# Fitting a minibinder to the phosphatase SixA

A site rich in arginine and histidine poses an awkward chemical problem. Its polar groups are well served by water, so a binder that covers them must offer hydrogen bonds or countercharges in return. The site on phosphohistidine phosphatase SixA from Oceanospirillales was of this kind, with much of its surface formed by loops. A 92-residue minibinder was edited against it, and each mutant was compared with the best design so far, called the parent. Every structure and binding outcome described here was computed, and none was measured.

Target sequence: MKLFVMRHGQAEAYAASDEQRVLTEEGREEVARVAQSLIGVKLDGILCSPYQRARETAAIVAGVHGGGLTPKVVDGFTPDSAPREAVGQLPEEGVWLLVSHMPLVSRLTGLLVDSHEHAGPGFNTGMITELDMDYPAAGMAWLKKTFRP

Starting binder sequence: SKREKAFELADRIEEYLKSKGFGDRPYISISRGEDGQITFAQFGFGSKESLLKALKELKDKEKDEENKEMIKQVMDYVEENWKEIEENYRNS

In the starting model, the binder's first helix and first strand lay against the target segment from His116 to Gly120. The end of the binder's third helix and its C-terminus reached a second patch, around target Arg7, His8, Arg21 and Arg53.

## F7S

Replacing Phe7 with serine in the binder's first helix ranked worse. The phenyl ring had rested against target His116, His118 and Ala119, and without it the binder could not be placed reliably. A small hydroxyl side chain probably could not replace that broad packing surface.

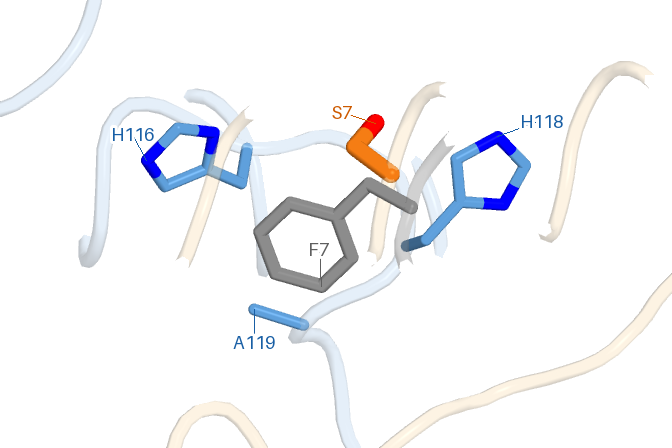
F7S beside target His116, His118 and Ala119, with the old side chain gray, the new one orange and target residues blue. Only one of the repeated predictions is pictured each time, with dashes for its possible hydrogen bonds; the text counts only contacts that most of the models share.

## I30V

I30V, in the first strand, came out ahead in the prediction and became the parent. Valine kept isoleucine's main-chain hydrogen bond to the backbone of target His118. Elsewhere, binder Arg25 gained a salt bridge to target Asp80, and the backbone of binder Pro26 bonded to target Arg107. Valine suits a strand as isoleucine does but is one carbon smaller, which may have let the neighboring loop settle differently.

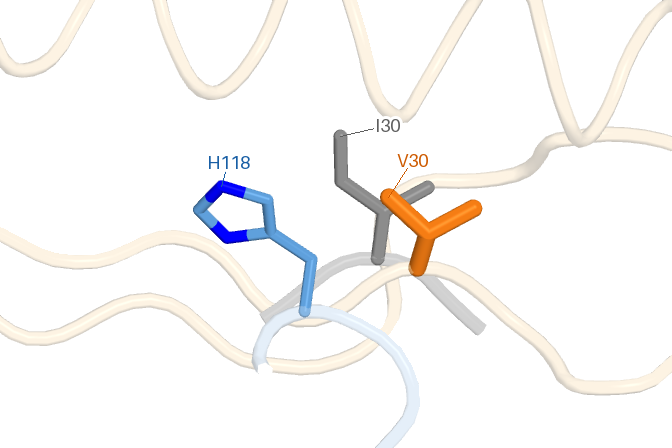
I30V beside target His118.

## N91W

Tryptophan in place of Asn91, in the third helix, was predicted to be tolerated but no better, so the parent stayed. The asparagine had touched target Thr125 while its backbone bonded to target Arg7 and His8. Tryptophan leaned on target Gln10 instead, and the new packing perhaps offset the lost hydrogen bonds.

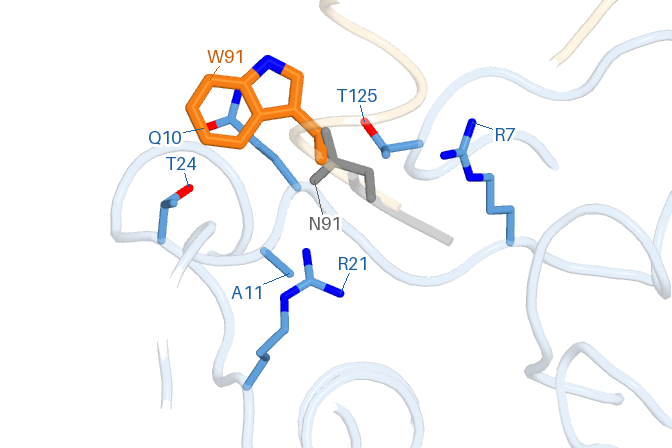
N91W among target Arg7, Gln10, Ala11, Arg21, Thr24 and Thr125.

## A10Y

The first-helix mutant A10Y ranked level with the parent and was not kept. Tyrosine lay against target His118, as alanine had. Other contacts were reshuffled: the backbone of binder Ile28 switched from target His118 to Arg107, and binder Ser31 and Phe40 gained contacts while Arg25 and Pro26 lost some. The larger ring apparently fitted without bringing a net benefit.

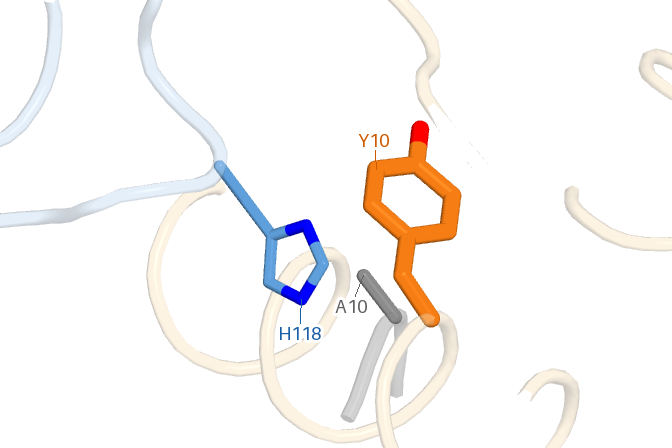
A10Y next to target His118.

## D11N + R32K

Combining D11N in the first helix with R32K in the first strand left the ranking essentially unchanged, and neither was carried forward. Binder Asp11 had hydrogen-bonded to target His118, which asparagine only grazed. Lysine preserved arginine's salt bridge with target Asp114 and also packed against it. Either the hydrogen bond mattered little or the lysine compensated for its loss.

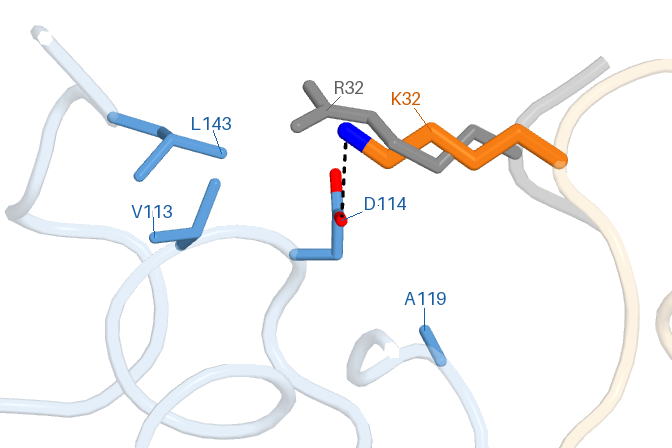
R32K with target Val113, Asp114, Ala119 and Leu143.

## R90W

R90W, in the third helix, underperformed in silico. The backbone hydrogen bond to target Arg21 survived and the indole added packing against target Ala13 and Tyr14, but binder Phe40 lost touch with target Gly122. Accommodating the bulky ring may have cost more elsewhere than it gained locally.

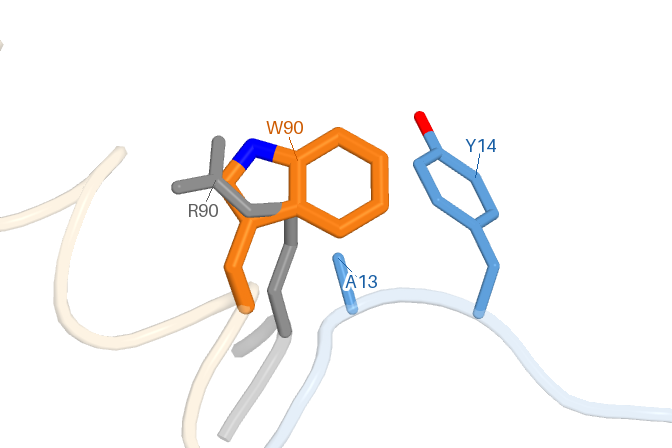
R90W beside target Ala13 and Tyr14.

## I28R

Arginine at first-strand position 28 ranked far worse. Binder Ile28 had bonded to target His118 through its backbone, whereas the mutant had no dependable placement on the target. A long, positive side chain might have been repelled by nearby target Arg107, or removing the isoleucine might have unsettled the binder's own packing.

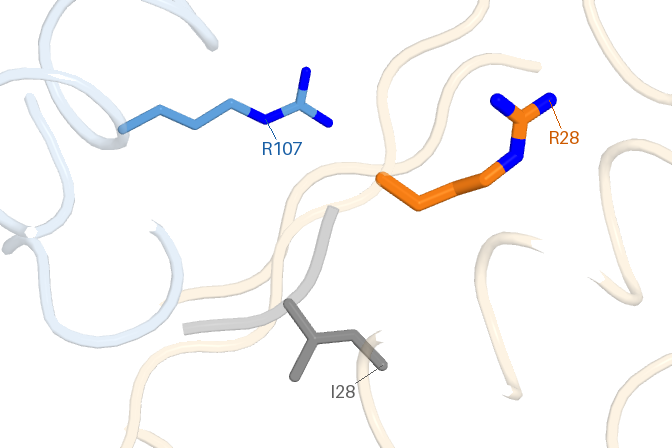
I28R overlaid on the parent's pose, with target Arg107.

## R3E

The charge reversal R3E, in the first helix, came out behind in the prediction. Binder Arg3 had formed a salt bridge with target Asp114, but glutamate found no lasting partner, and binder Phe40 again left target Gly122. Trading a complementary charge for a like one was the probable cost.

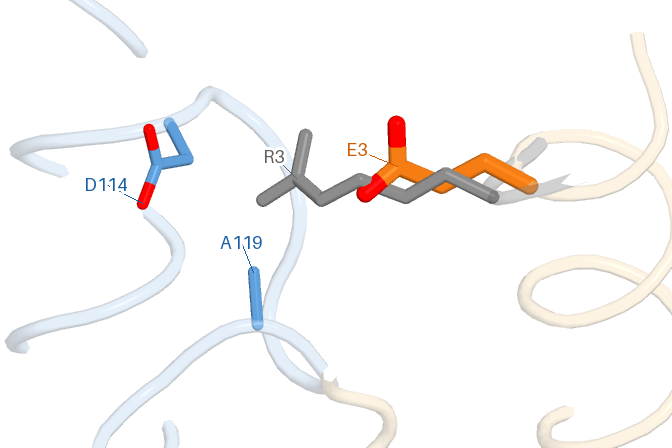
R3E near target Asp114 and Ala119.

## R90Q + S92D

At the binder's C-terminal end, R90Q + S92D outperformed the parent in silico, and both edits were kept. Binder Gln90 only brushed target Ala11 and Arg21, giving up arginine's backbone bond to the latter. Binder Ser92 had used its backbone to bond with target His8, Arg53 and His101. Aspartate did so with target His8, Arg21 and Arg53, and added a salt bridge to target Arg7. The backbones of binder Asn91 and target Ala11 also paired, while binder Pro26 lost its bond to target Arg107.

An extra carboxylate plausibly suited this arginine cluster, although the gain could not be assigned to either edit alone.

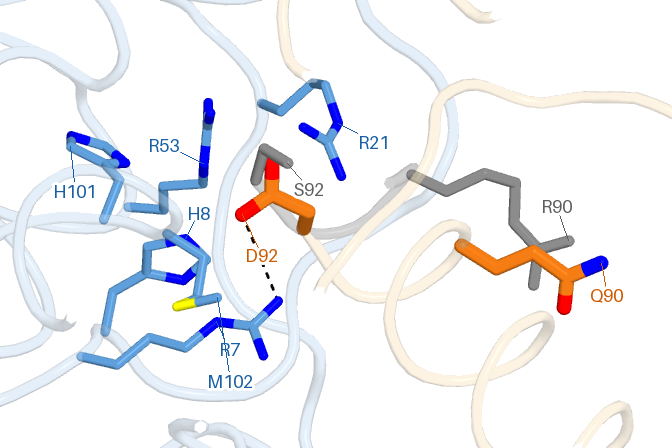
R90Q + S92D with target Arg7, His8, Arg21, Arg53, His101 and Met102.

## N88D

N88D, in the third helix, was predicted to be advantageous and joined the parent. Asparagine had hydrogen-bonded to target Asn124 and, through its backbone, to target Arg7. Aspartate replaced these with a salt bridge to the same arginine. Because the two side chains are nearly identical in size, charge was the likeliest source of the gain.

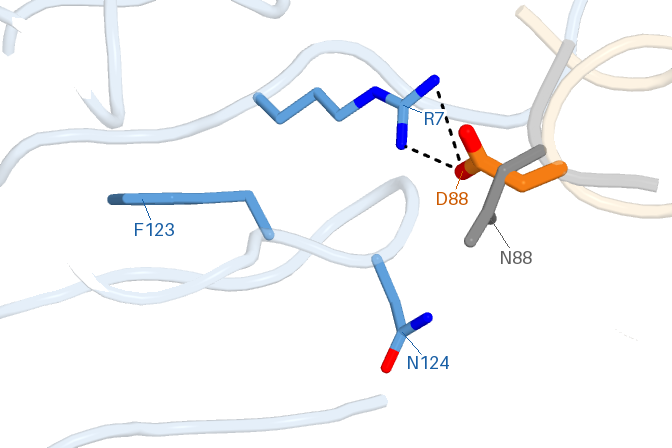
N88D with target Arg7, Phe123 and Asn124.

## F7S in the Asp88 parent

Introduced into the updated parent, F7S ranked worse. This time the binder could be placed, but serine made only glancing contact with target His118, where phenylalanine had covered His116, His118 and Ala119. Binder Arg3 picked up packing against target His116, which evidently did not make up for the missing ring.

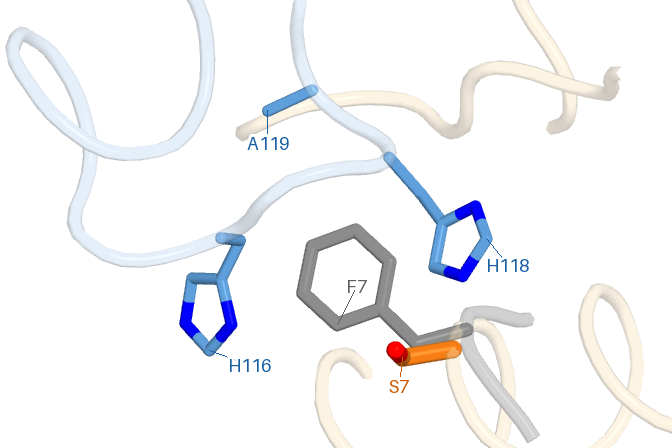
F7S with target His116, His118 and Ala119.

## D92Q

Changing the binder's terminal Asp92 to glutamine was predicted to be damaging. The salt bridge to target Arg7 disappeared, and the residue was left with backbone bonds to target His8 and Arg53. Binder Gln90 took over the backbone bond to target Arg21, and binder Asn91 traded its backbone pairing with target Ala11 for other hydrogen bonds. These neutral contacts seemed a poor substitute for the side-chain charge, and Asp92 stayed.

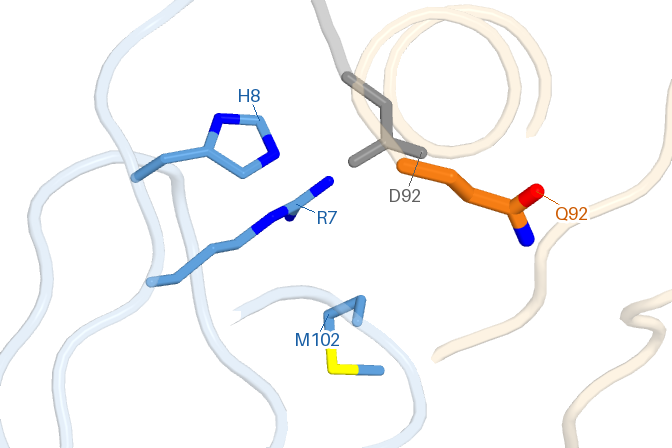
D92Q near target Arg7, His8 and Met102.

## F7W + F40L

F7W together with the second-strand edit F40L came out behind in the prediction. Both residues kept their predecessors' partners, tryptophan against target His116, His118 and Ala119, and leucine against target Gly122. The losses fell on the binder's first strand: Tyr27 lost its bond to the backbone of target Glu117 and its packing on target His118, and binder Ile28 lost its backbone bond to that histidine. This mutant alone could not show which edit was responsible.

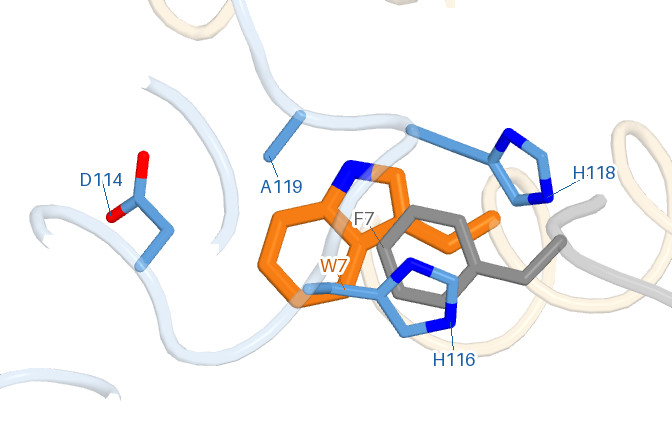
F7W from the paired edit, with target Asp114, His116, His118 and Ala119.

## F7T

With threonine replacing Phe7, the binder ranked far worse. Threonine reached target His118 but not His116 or Ala119. Binder Asp11 also stopped packing on target His118, and binder Arg25 came away from target Pro79 and Pro103. Reduced coverage probably hurt, as with serine, and threonine's branching close to the backbone may have added a penalty in a helix.

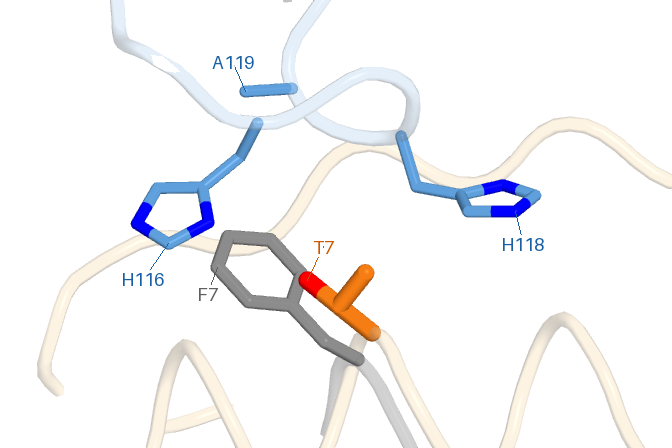
F7T beside target His116, His118 and Ala119.

## F7W

On its own, F7W underperformed in silico, so it did not need F40L to lower the ranking. The indole covered target His116, His118 and Ala119 as the phenyl ring had, but binder Tyr27 no longer lay against target His118. The larger ring may have disturbed how its neighbors fitted around that histidine. The parent retained Phe7.

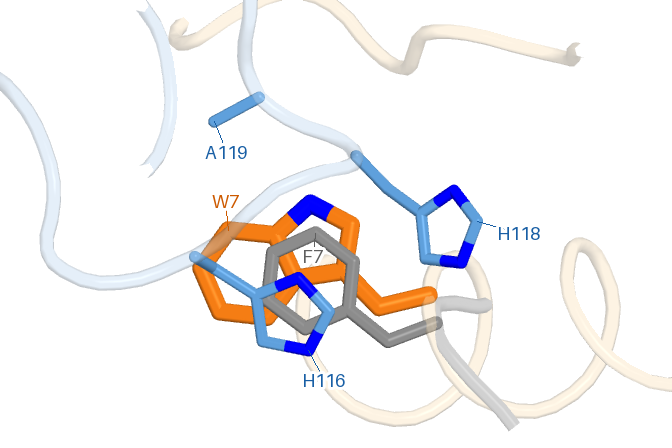
F7W alone, with target His116, His118 and Ala119.

## Q42M

Q42M, in the second strand, ranked better and was adopted. Glutamine had rested against target Met102, yet methionine made no persistent contact with the target. Binder Glu14 gained packing on target His118, while binder Tyr27 gained packing on target Glu117 and a hydrogen bond to the backbone of target His118. In exchange, binder Asp11 lost its packing on that histidine, and binder Arg25 left target Pro79 and Pro103. The effect may have been indirect, since the methionine's own contacts did not explain it.

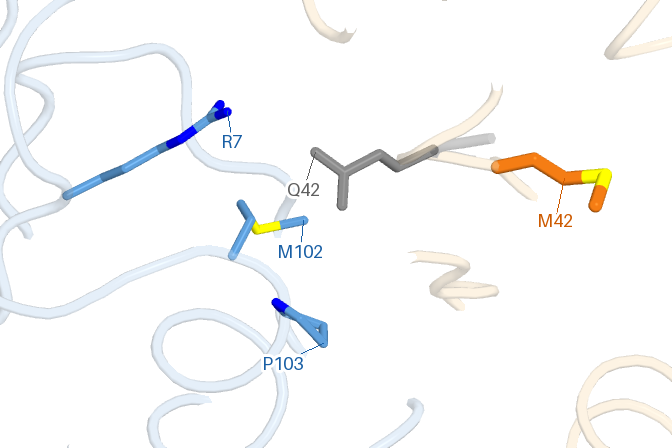
Q42M with target Arg7, Met102 and Pro103.

## I30V + Q42M + N88D + R90Q + S92D

The best design carried these five edits. It ranked far better than the starting binder, and its interface was predicted with confidence.

Final binder sequence: SKREKAFELADRIEEYLKSKGFGDRPYISVSRGEDGQITFAMFGFGSKESLLKALKELKDKEKDEENKEMIKQVMDYVEENWKEIEEDYQND

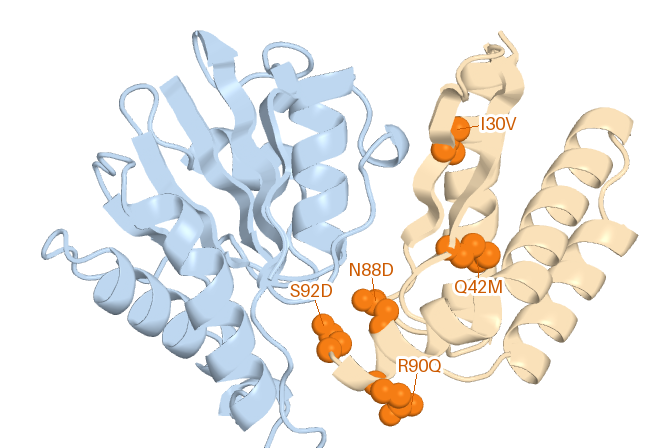
The whole final complex, with the target pale blue, the binder pale orange and side chains that differ from the start as orange spheres.

The predictions favored a close fit around target His118. At binder position 7 this meant phenylalanine, which outranked both the small polar side chains tried and the larger tryptophan. Binder Ala10, Asp11 and Glu14 also met the histidine, though position 10 accepted tyrosine and position 11 accepted asparagine alongside R32K. In the binder's first strand, Ile28 and Val30 held the same histidine through backbone hydrogen bonds, and branched hydrophobic side chains appeared to suit both positions. Binder Tyr27, never itself edited, spread from target Met102 to His118, while methionine was preferred to glutamine at binder position 42 without steady target contact.

At the arginine-rich patch, the predictions favored negative charge. Binder Asp88 and Asp92 both paired with target Arg7, supported by backbone hydrogen bonds from the binder's C-terminal residues. The models argued against neutralizing binder position 92, placing an acid at position 3 opposite target Asp114, putting arginine at position 28, or adding tryptophan's bulk at position 90. Overall, they favored matched charges and side chains sized to the surface over simply larger rings.